A phenylalanine on a strand of Blc, an outer membrane lipoprotein from Alphaproteobacteria, offers its ring to all three helices of a 63-residue minibinder. Around it the target presents a largely hydrophobic surface, with charged residues along the rim.

Target sequence: MMNQPILSRLIVAALFVGAGSAQAAAPTAAPAPIKPVDVAKLYRGKWIEIARTPAKITDGCVAGGTEYVAKTGDRIDLIDSCHDQTPAGKLKSIGASGKIVDPGTNAKLHAVYRFLGFIPVTRDYWVLDHDDGYSWFISATADFTNFWIYTRDTHPDPALVKSLVAEGKALGYDVTKLEFPAQP

Starting binder sequence: SLNLTEEQKAQLEEFEMFMDVFQVPTPEGMLEIFAEDVKDDPEKTARLEEFRKLIEKFAAAQQ

A model of the two together, with the target as the first chain:
Amino acid sequence: MMNQPILSRLIVAALFVGAGSAQAAAPTAAPAPIKPVDVAKLYRGKWIEIARTPAKITDGCVAGGTEYVAKTGDRIDLIDSCHDQTPAGKLKSIGASGKIVDPGTNAKLHAVYRFLGFIPVTRDYWVLDHDDGYSWFISATADFTNFWIYTRDTHPDPALVKSLVAEGKALGYDVTKLEFPAQP
Amino acid sequence: SLNLTEEQKAQLEEFEMFMDVFQVPTPEGMLEIFAEDVKDDPEKTARLEEFRKLIEKFAAAQQ
């Protein structure tokens, strides 16, 4: 008859303990990058956007990526591009001026995009991990609102992609929302 | 109906590219980001407001 109130309280306490670890608040920042980046190997050439945080309304651009162009010193130009709606769609691109702001680790890129040449929009991109061969890296904004998987290959091994998604989850990103843009 | 200069067409295309690359779902959202970035510069704020009028004109013509 009435041992339920005590048992219910104990069950709720046990659920709170388990739920507490599962209900940890979403991070307000990405984990600080600790793996050194070789500037000449990562911040050069084209990277294919294999996974990204989705836009809420737009189907977005697809078959996209970032091209890095090394400049003098700690300066890296970047060109972000994608194709409108399908891989055969109209190419869209914008450029930014970037600066590496964490010398030594070289994983934090402060990028400035300029609309109409005079309106700056800034983003802080953090390289969270990469392989020794610089065939992939994972990236996020410093506030952890956006996450990307970049590869050199347009069609990476699905097992690799799965492992990088799992790494994103282990780093604290909600990977259930990731989208995988169409590729040629 | 709507008679856009080549410069205005290029500005609208660039605006769309910013929305697409930054994944901002509405013109108003993108304009708000721009406004915040130039809020301390009255000249740039005025130039952005001029561009906002172009967005509004284009949106009205699509009706």

Every structure and outcome here comes from computation, not from measurement.

That ring is target Phe115, and binder Glu14, Phe15, Phe18, Phe34 and Phe51 gather around it. Each candidate makes one substitution in the binder and is compared with the baseline, meaning the best design so far.

## Candidate 1: Asp37

Changing aspartate 37 to alanine in helix 2 improves the modelled interface greatly. The aspartate rests against target Pro120, whereas alanine only grazes it and Ile119, and binder Val21 loses contact with target Ile94. These contacts do not explain the gain, though removing a charge beside a hydrophobic strand may lower the cost of shedding water. Ala37 joins the baseline.

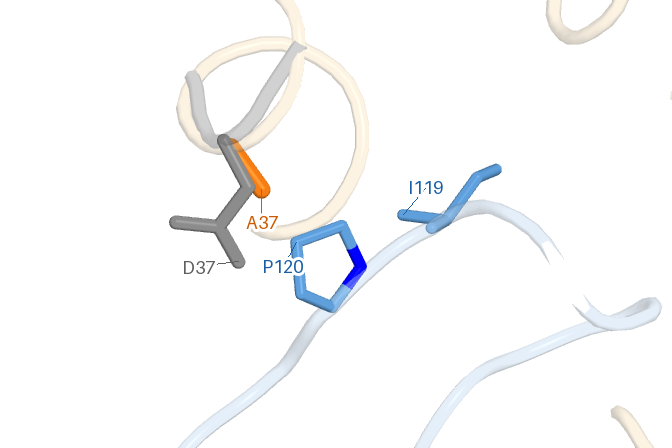
Aspartate 37 (gray) to alanine (orange), with target Ile119 and Pro120 in blue. Each close-up shows one of several predicted models, with close polar atoms joined by dashes; only those that persist from model to model count as bonds in the text.

## Candidate 2: Phe18

With phenylalanine 18 to arginine in helix 1, the modelled interface deteriorates sharply. The ring lies among target Ile94, Tyr113, Arg114, Phe115 and Val121. Arginine keeps Ile94 and Phe115 and hydrogen-bonds to the backbone of target Ser93, which apparently cannot repay the lost packing. Phe18 stays.

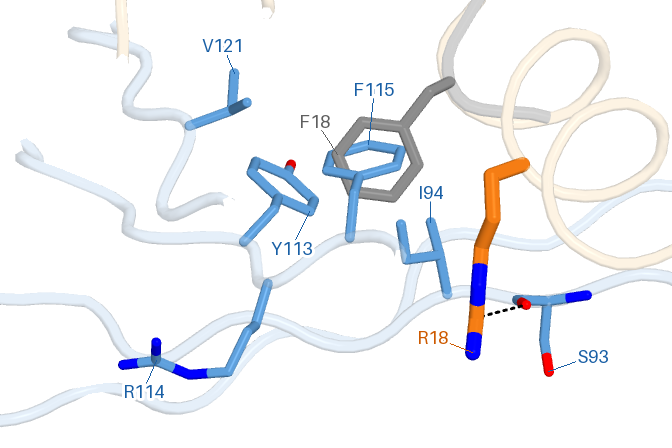
Phenylalanine 18 to arginine, with target Ser93, Ile94, Tyr113 and Phe115.

## Candidate 3: Lys44

Lysine 44 to histidine, in helix 3, leaves the modelled interface about the same. Both side chains lean on target Phe118, so a ring seems to serve as well as lysine's carbon chain. Binder Asp20 also meets target Ile57 and parts from Asp59. The baseline keeps lysine.

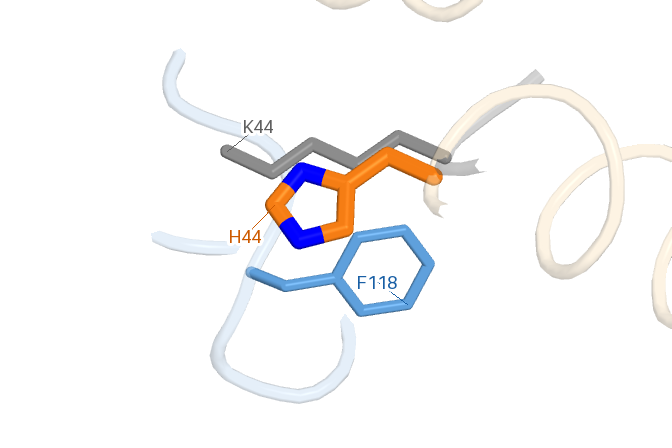
Lysine 44 to histidine, with target Phe118.

## Candidate 4: Pro25

The modelled interface holds steady on changing proline 25 to leucine, in the loop after helix 1. Leucine settles against target Lys56, which proline hardly reaches. Meanwhile binder Asp20 moves away from target Asp59 but loses its salt bridge to Lys92, so gains and losses may cancel. Proline remains.

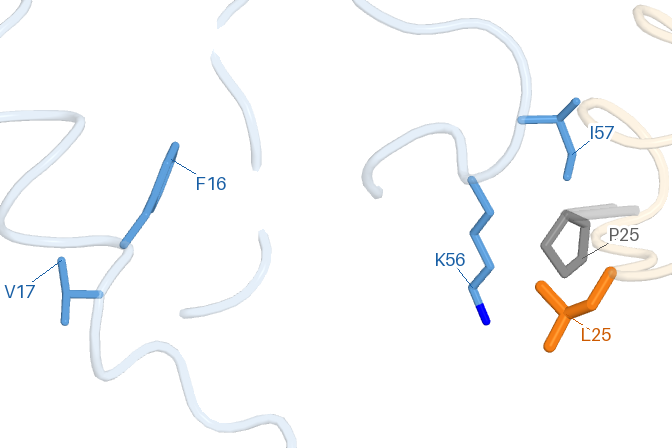
Proline 25 to leucine, with target Lys56 and Ile57.

## Candidate 5: Met19

Methionine 19 to glutamate, in helix 1, makes the modelled interface deteriorate. Methionine has no lasting target contact in this baseline. Glutamate reaches target Ile57, but the binder shifts and its Asp20 loses the salt bridge to target Lys92. A second acid beside Asp20 may unsettle this edge, and the substitution is dropped.

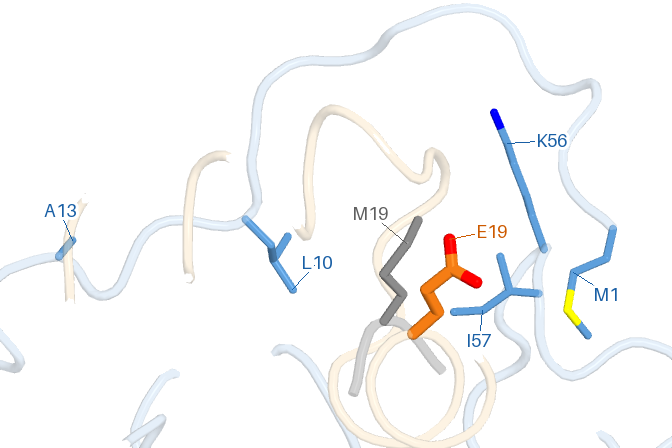
Methionine 19 to glutamate, with target Lys56 and Ile57.

## Candidate 6: Asp20

With aspartate 20 to methionine in helix 1, the modelled interface improves. Aspartate pairs with target Lys92 but also sits near the like charge of Asp59. Methionine gives up the salt bridge and lies along target Ile57, Thr58, Cys61 and Lys92. Broader contact and relief from repulsion plausibly both contribute. Met20 is carried forward with Ala37.

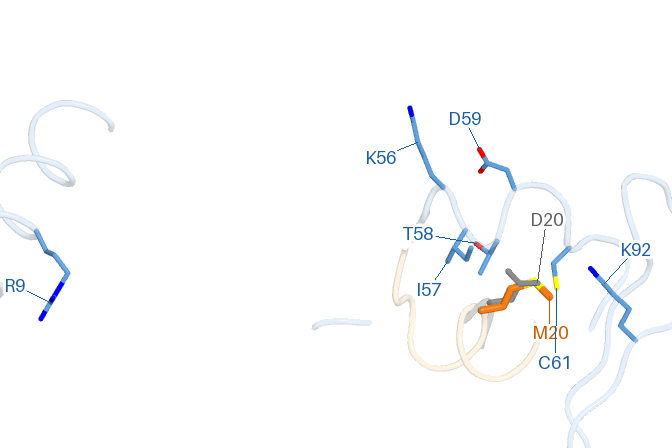
Aspartate 20 to methionine, with target Ile57, Thr58, Asp59, Cys61 and Lys92.

## Candidate 7: Met17

Changing methionine 17 to glutamine in helix 1 makes little difference to the modelled interface. Packing along target Lys92, Ser93 and Ile94 gives way to a hydrogen bond with the Ser93 backbone. This looks like an even trade on a strand that offers both kinds of contact. Met17 is retained.

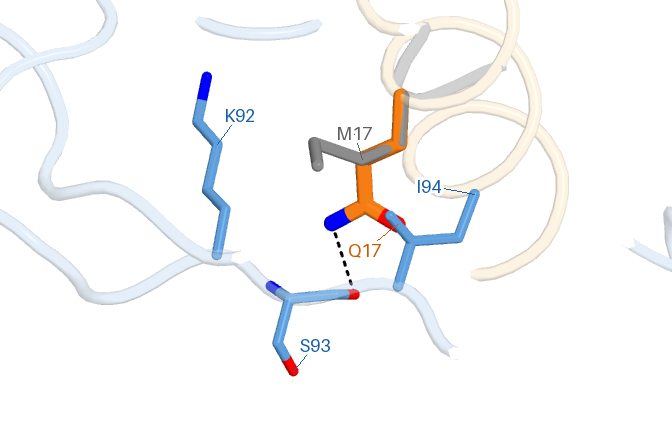
Methionine 17 to glutamine, with target Lys92, Ser93 and Ile94.

## Candidate 8: Arg47

After arginine 47 to methionine in helix 3, the modelled interface is essentially unchanged. Either residue rests on target Phe118, suggesting that this contact uses the length of the side chain more than its charge. The baseline stands.

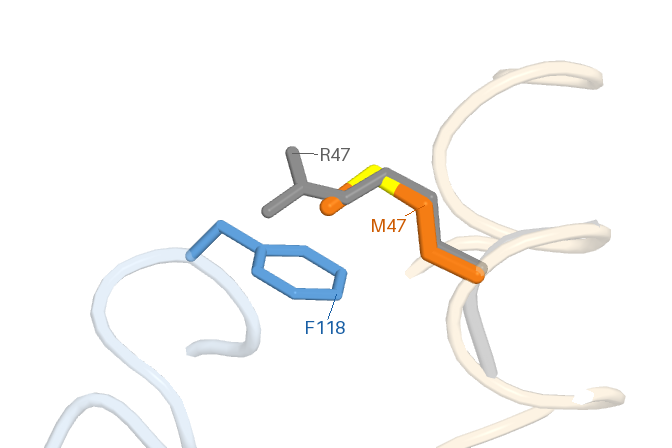
Arginine 47 to methionine, with target Phe118.

## Candidate 9: Glu13

Glutamate 13 to lysine, in helix 1, leaves the modelled interface roughly level. A salt bridge with target Lys90 becomes a meeting of like charges, yet no clear penalty follows. Water probably screens these flexible side chains at the rim. Glu13 stays.

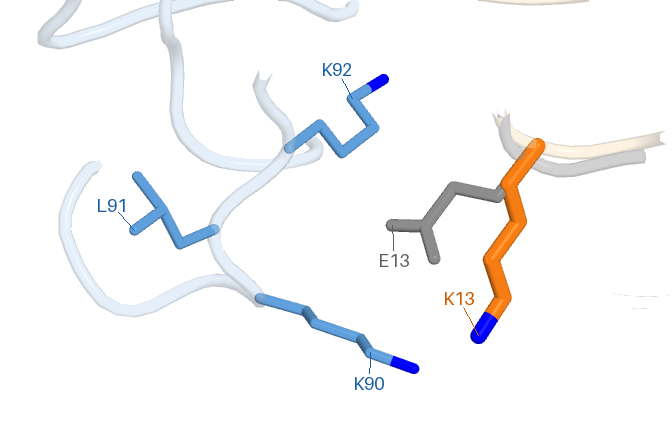
Glutamate 13 to lysine, with target Lys90, Leu91 and Lys92.

## Candidate 10: Phe18

On changing phenylalanine 18 to lysine, the modelled interface deteriorates greatly. Lysine still touches target Ile94 and Phe115 but lets go of Tyr113, Arg114 and Val121, and binder Leu48 loses target Ile119. As with arginine, a flexible charged chain seems a poor replacement for a broad nonpolar ring. The baseline keeps phenylalanine.

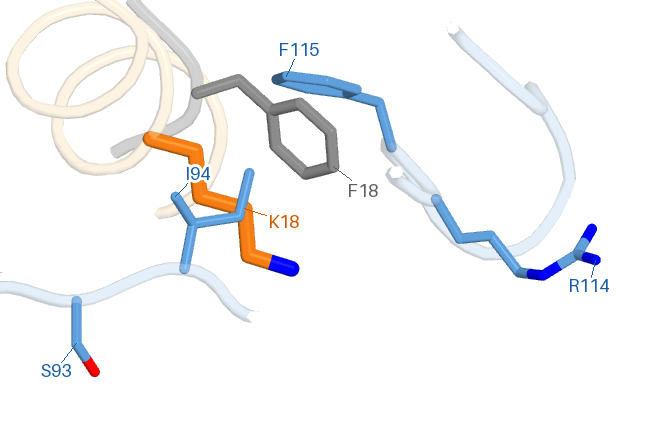
Phenylalanine 18 to lysine, with target Ile94, Arg114 and Phe115.

## Candidate 11: Glu16

With glutamate 16 to serine in helix 1, the modelled interface stays much as it is. Glutamate only brushes target Lys92, and serine has equally faint contact with target Ile6 and Leu10. There appears to be little to lose here, and the baseline is unaltered.

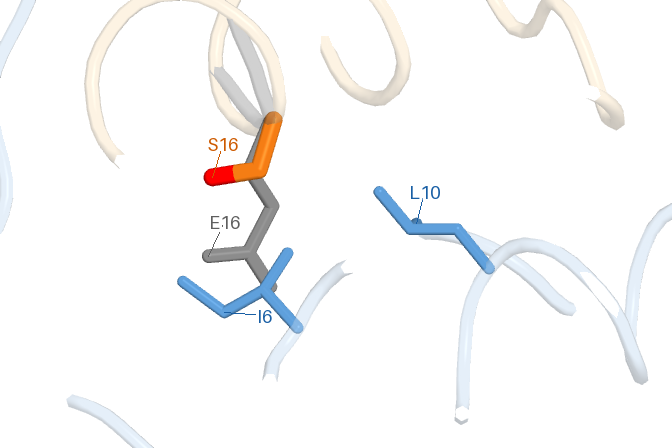
Glutamate 16 to serine, with target Ile6 and Leu10.

## Candidate 12: Phe18

Phenylalanine 18 to glutamate makes the modelled interface deteriorate severely. Of the ring's target partners only Ile94 and Phe115 remain, although glutamate adds a hydrogen bond to the backbone of target Leu116. The binder shifts, and its Glu13 separates from target Lys90. Negative charge seems no substitute for the ring either, so Phe18 remains.

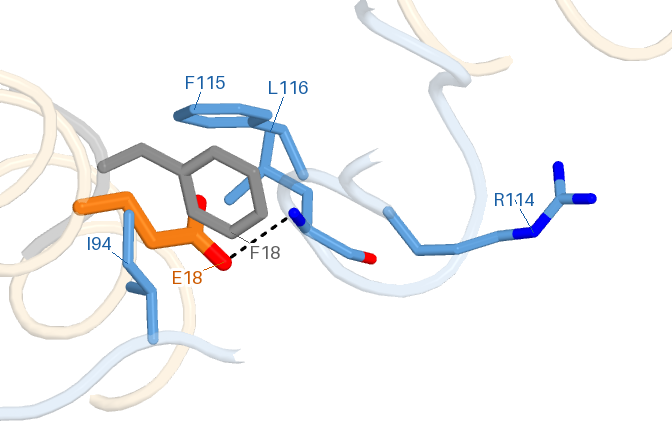
Phenylalanine 18 to glutamate, with target Ile94, Phe115 and Leu116.

## Candidate 13: Ile33

Isoleucine 33 to methionine, in helix 2, has no clear effect on the modelled interface. Both residues contact target Val121, which appears to accept a branched or an unbranched hydrophobic partner. Isoleucine is kept.

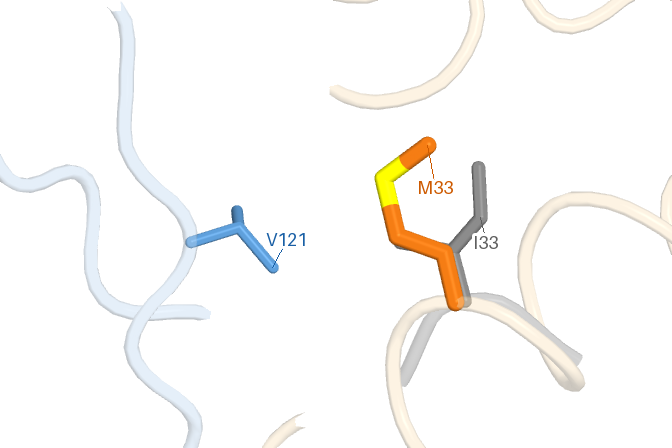
Isoleucine 33 to methionine, with target Val121.

## Candidate 14: Glu16

Changing glutamate 16 to phenylalanine yields a comparable modelled interface. The faint touch on target Lys92 disappears, and the ring finds no stable partner. Elsewhere, binder Met20 loses target Thr58 and Cys61, while binder Glu14 and Val21 regain target Leu116 and Ile94, respectively. Hydrophobic bulk presumably helps only where it has a surface to cover. Glu16 stays.

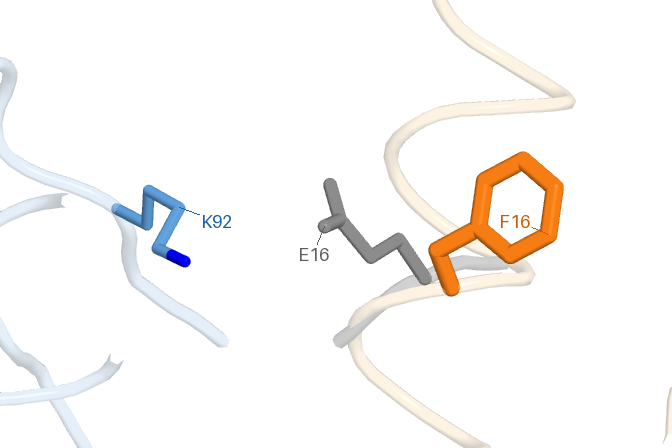
Glutamate 16 to phenylalanine, with target Lys92.

## Candidate 15: Met20

With methionine 20 to arginine, the modelled interface holds level. Arginine keeps target Cys61 and exchanges Ile57, Thr58 and Lys92 for a hydrogen bond to the Gly60 backbone and a salt bridge with target Asp84. The position therefore seems to suit a long side chain without negative charge, whether hydrophobic or basic. Methionine remains in the baseline.

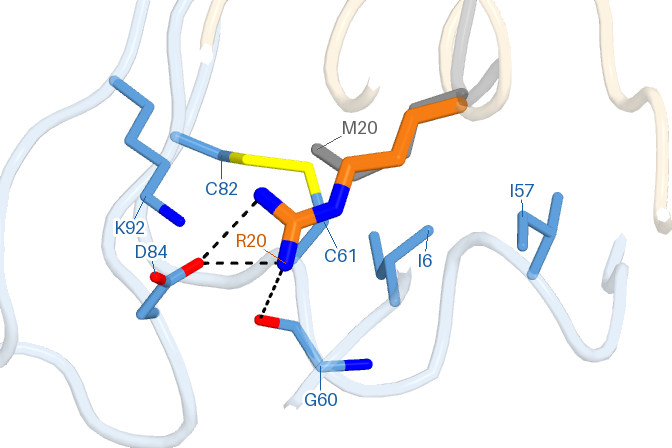
Methionine 20 to arginine, with target Ile57, Gly60, Cys61 and Asp84.

## Candidate 16: Phe22

Phenylalanine 22 to tryptophan, at the end of helix 1, leaves the modelled interface much the same. Each ring contacts target Tyr113, Val121, Thr122 and Arg123. The larger one adds no partners and may crowd its neighbours, since binder Val21 loses target Tyr113 and binder Ile33 loses target Val121. It is not adopted.

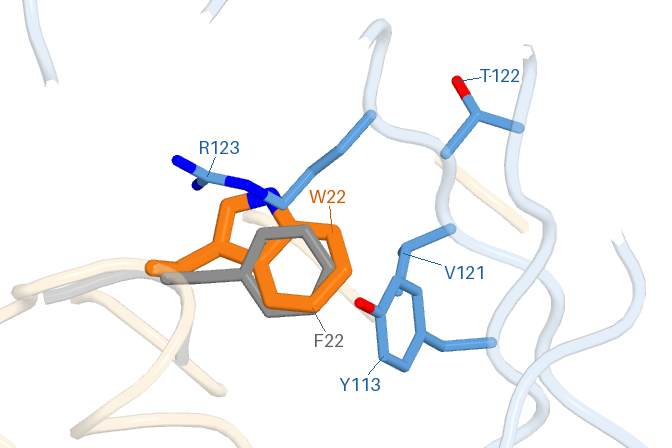
Phenylalanine 22 to tryptophan, with target Tyr113, Val121, Thr122 and Arg123.

## Candidate 17: Gln23

After glutamine 23 to asparagine, in the loop following helix 1, the modelled interface shows no real change. The shorter amide still touches target Ala55 and hydrogen-bonds to Asn146, so either length apparently suffices. Gln23 is retained.

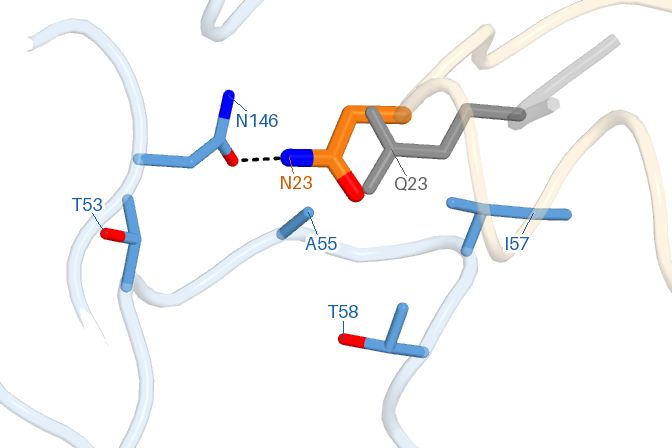
Glutamine 23 to asparagine, with target Ala55 and Asn146.

## Candidate 18: Phe18

With phenylalanine 18 to aspartate, the modelled interface deteriorates. The short acid holds only target Phe115 out of the ring's former partners. The binder moves, its Gln11 leaving target Leu116 and its Glu13 leaving target Lys90. Lost packing and a misplaced charge are again the likely causes, though the contacts do not explain why the setback is milder than with glutamate. Phe18 stays.

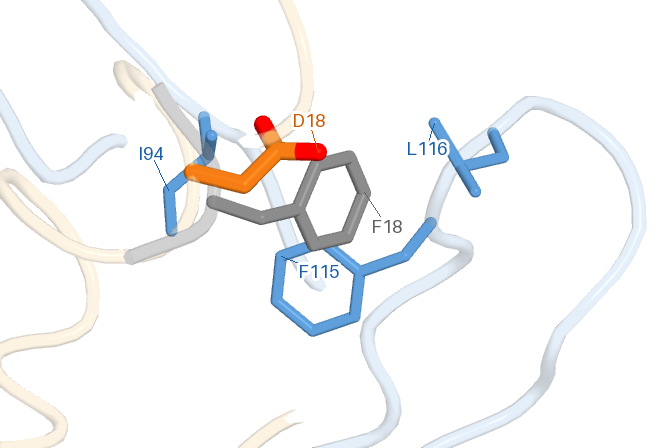
Phenylalanine 18 to aspartate, with target Ile94, Phe115 and Leu116.

## The resulting design

The best design overall is candidate 6, which combines aspartate 37 to alanine with aspartate 20 to methionine. Its modelled interface is greatly improved over the start and is predicted with confidence.

Final binder sequence: SLNLTEEQKAQLEEFEMFMMVFQVPTPEGMLEIFAEAVKDDPEKTARLEEFRKLIEKFAAAQQ

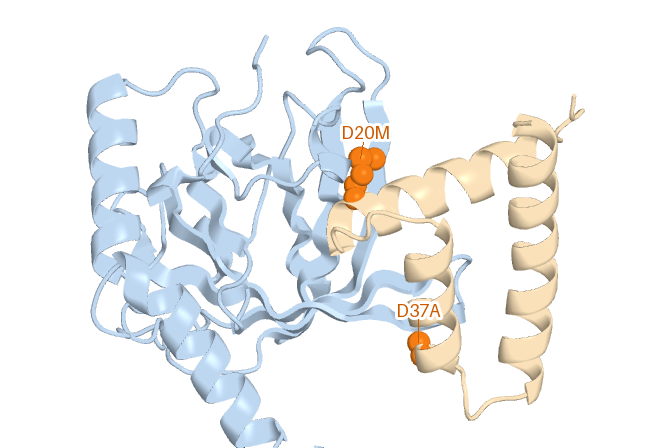
The final complex, with the target pale blue, the binder pale orange, and the substituted Met20 and Ala37 side chains as orange spheres.

## What this target wants

The predictions favor a hydrophobic face covering the target from Tyr113 to Arg123, with binder Phe18 spanning Ile94, Tyr113, Phe115 and Val121. Every charged replacement tried at position 18 does worse, while other nonpolar residues there are untested. Position 22 extends this face with either phenylalanine or tryptophan. Binder Phe15, Phe34 and Phe51 surround target Phe115, and binder Val38 and Leu48 cover target Ile119, although no candidate tests their importance.

At the edges, the predictions favor alanine over aspartate at position 37 and a long side chain, methionine or arginine, at position 20. They accept methionine or glutamine at 17, either amide at 23, isoleucine or methionine at 33, and side chains able to lie against target Phe118 at 44 and 47. The substitutions tried at 13, 16 and 25 offer no predicted advantage. The choices to avoid are a charge of either sign at binder position 18 and acidic residues at 19, 20 and 37.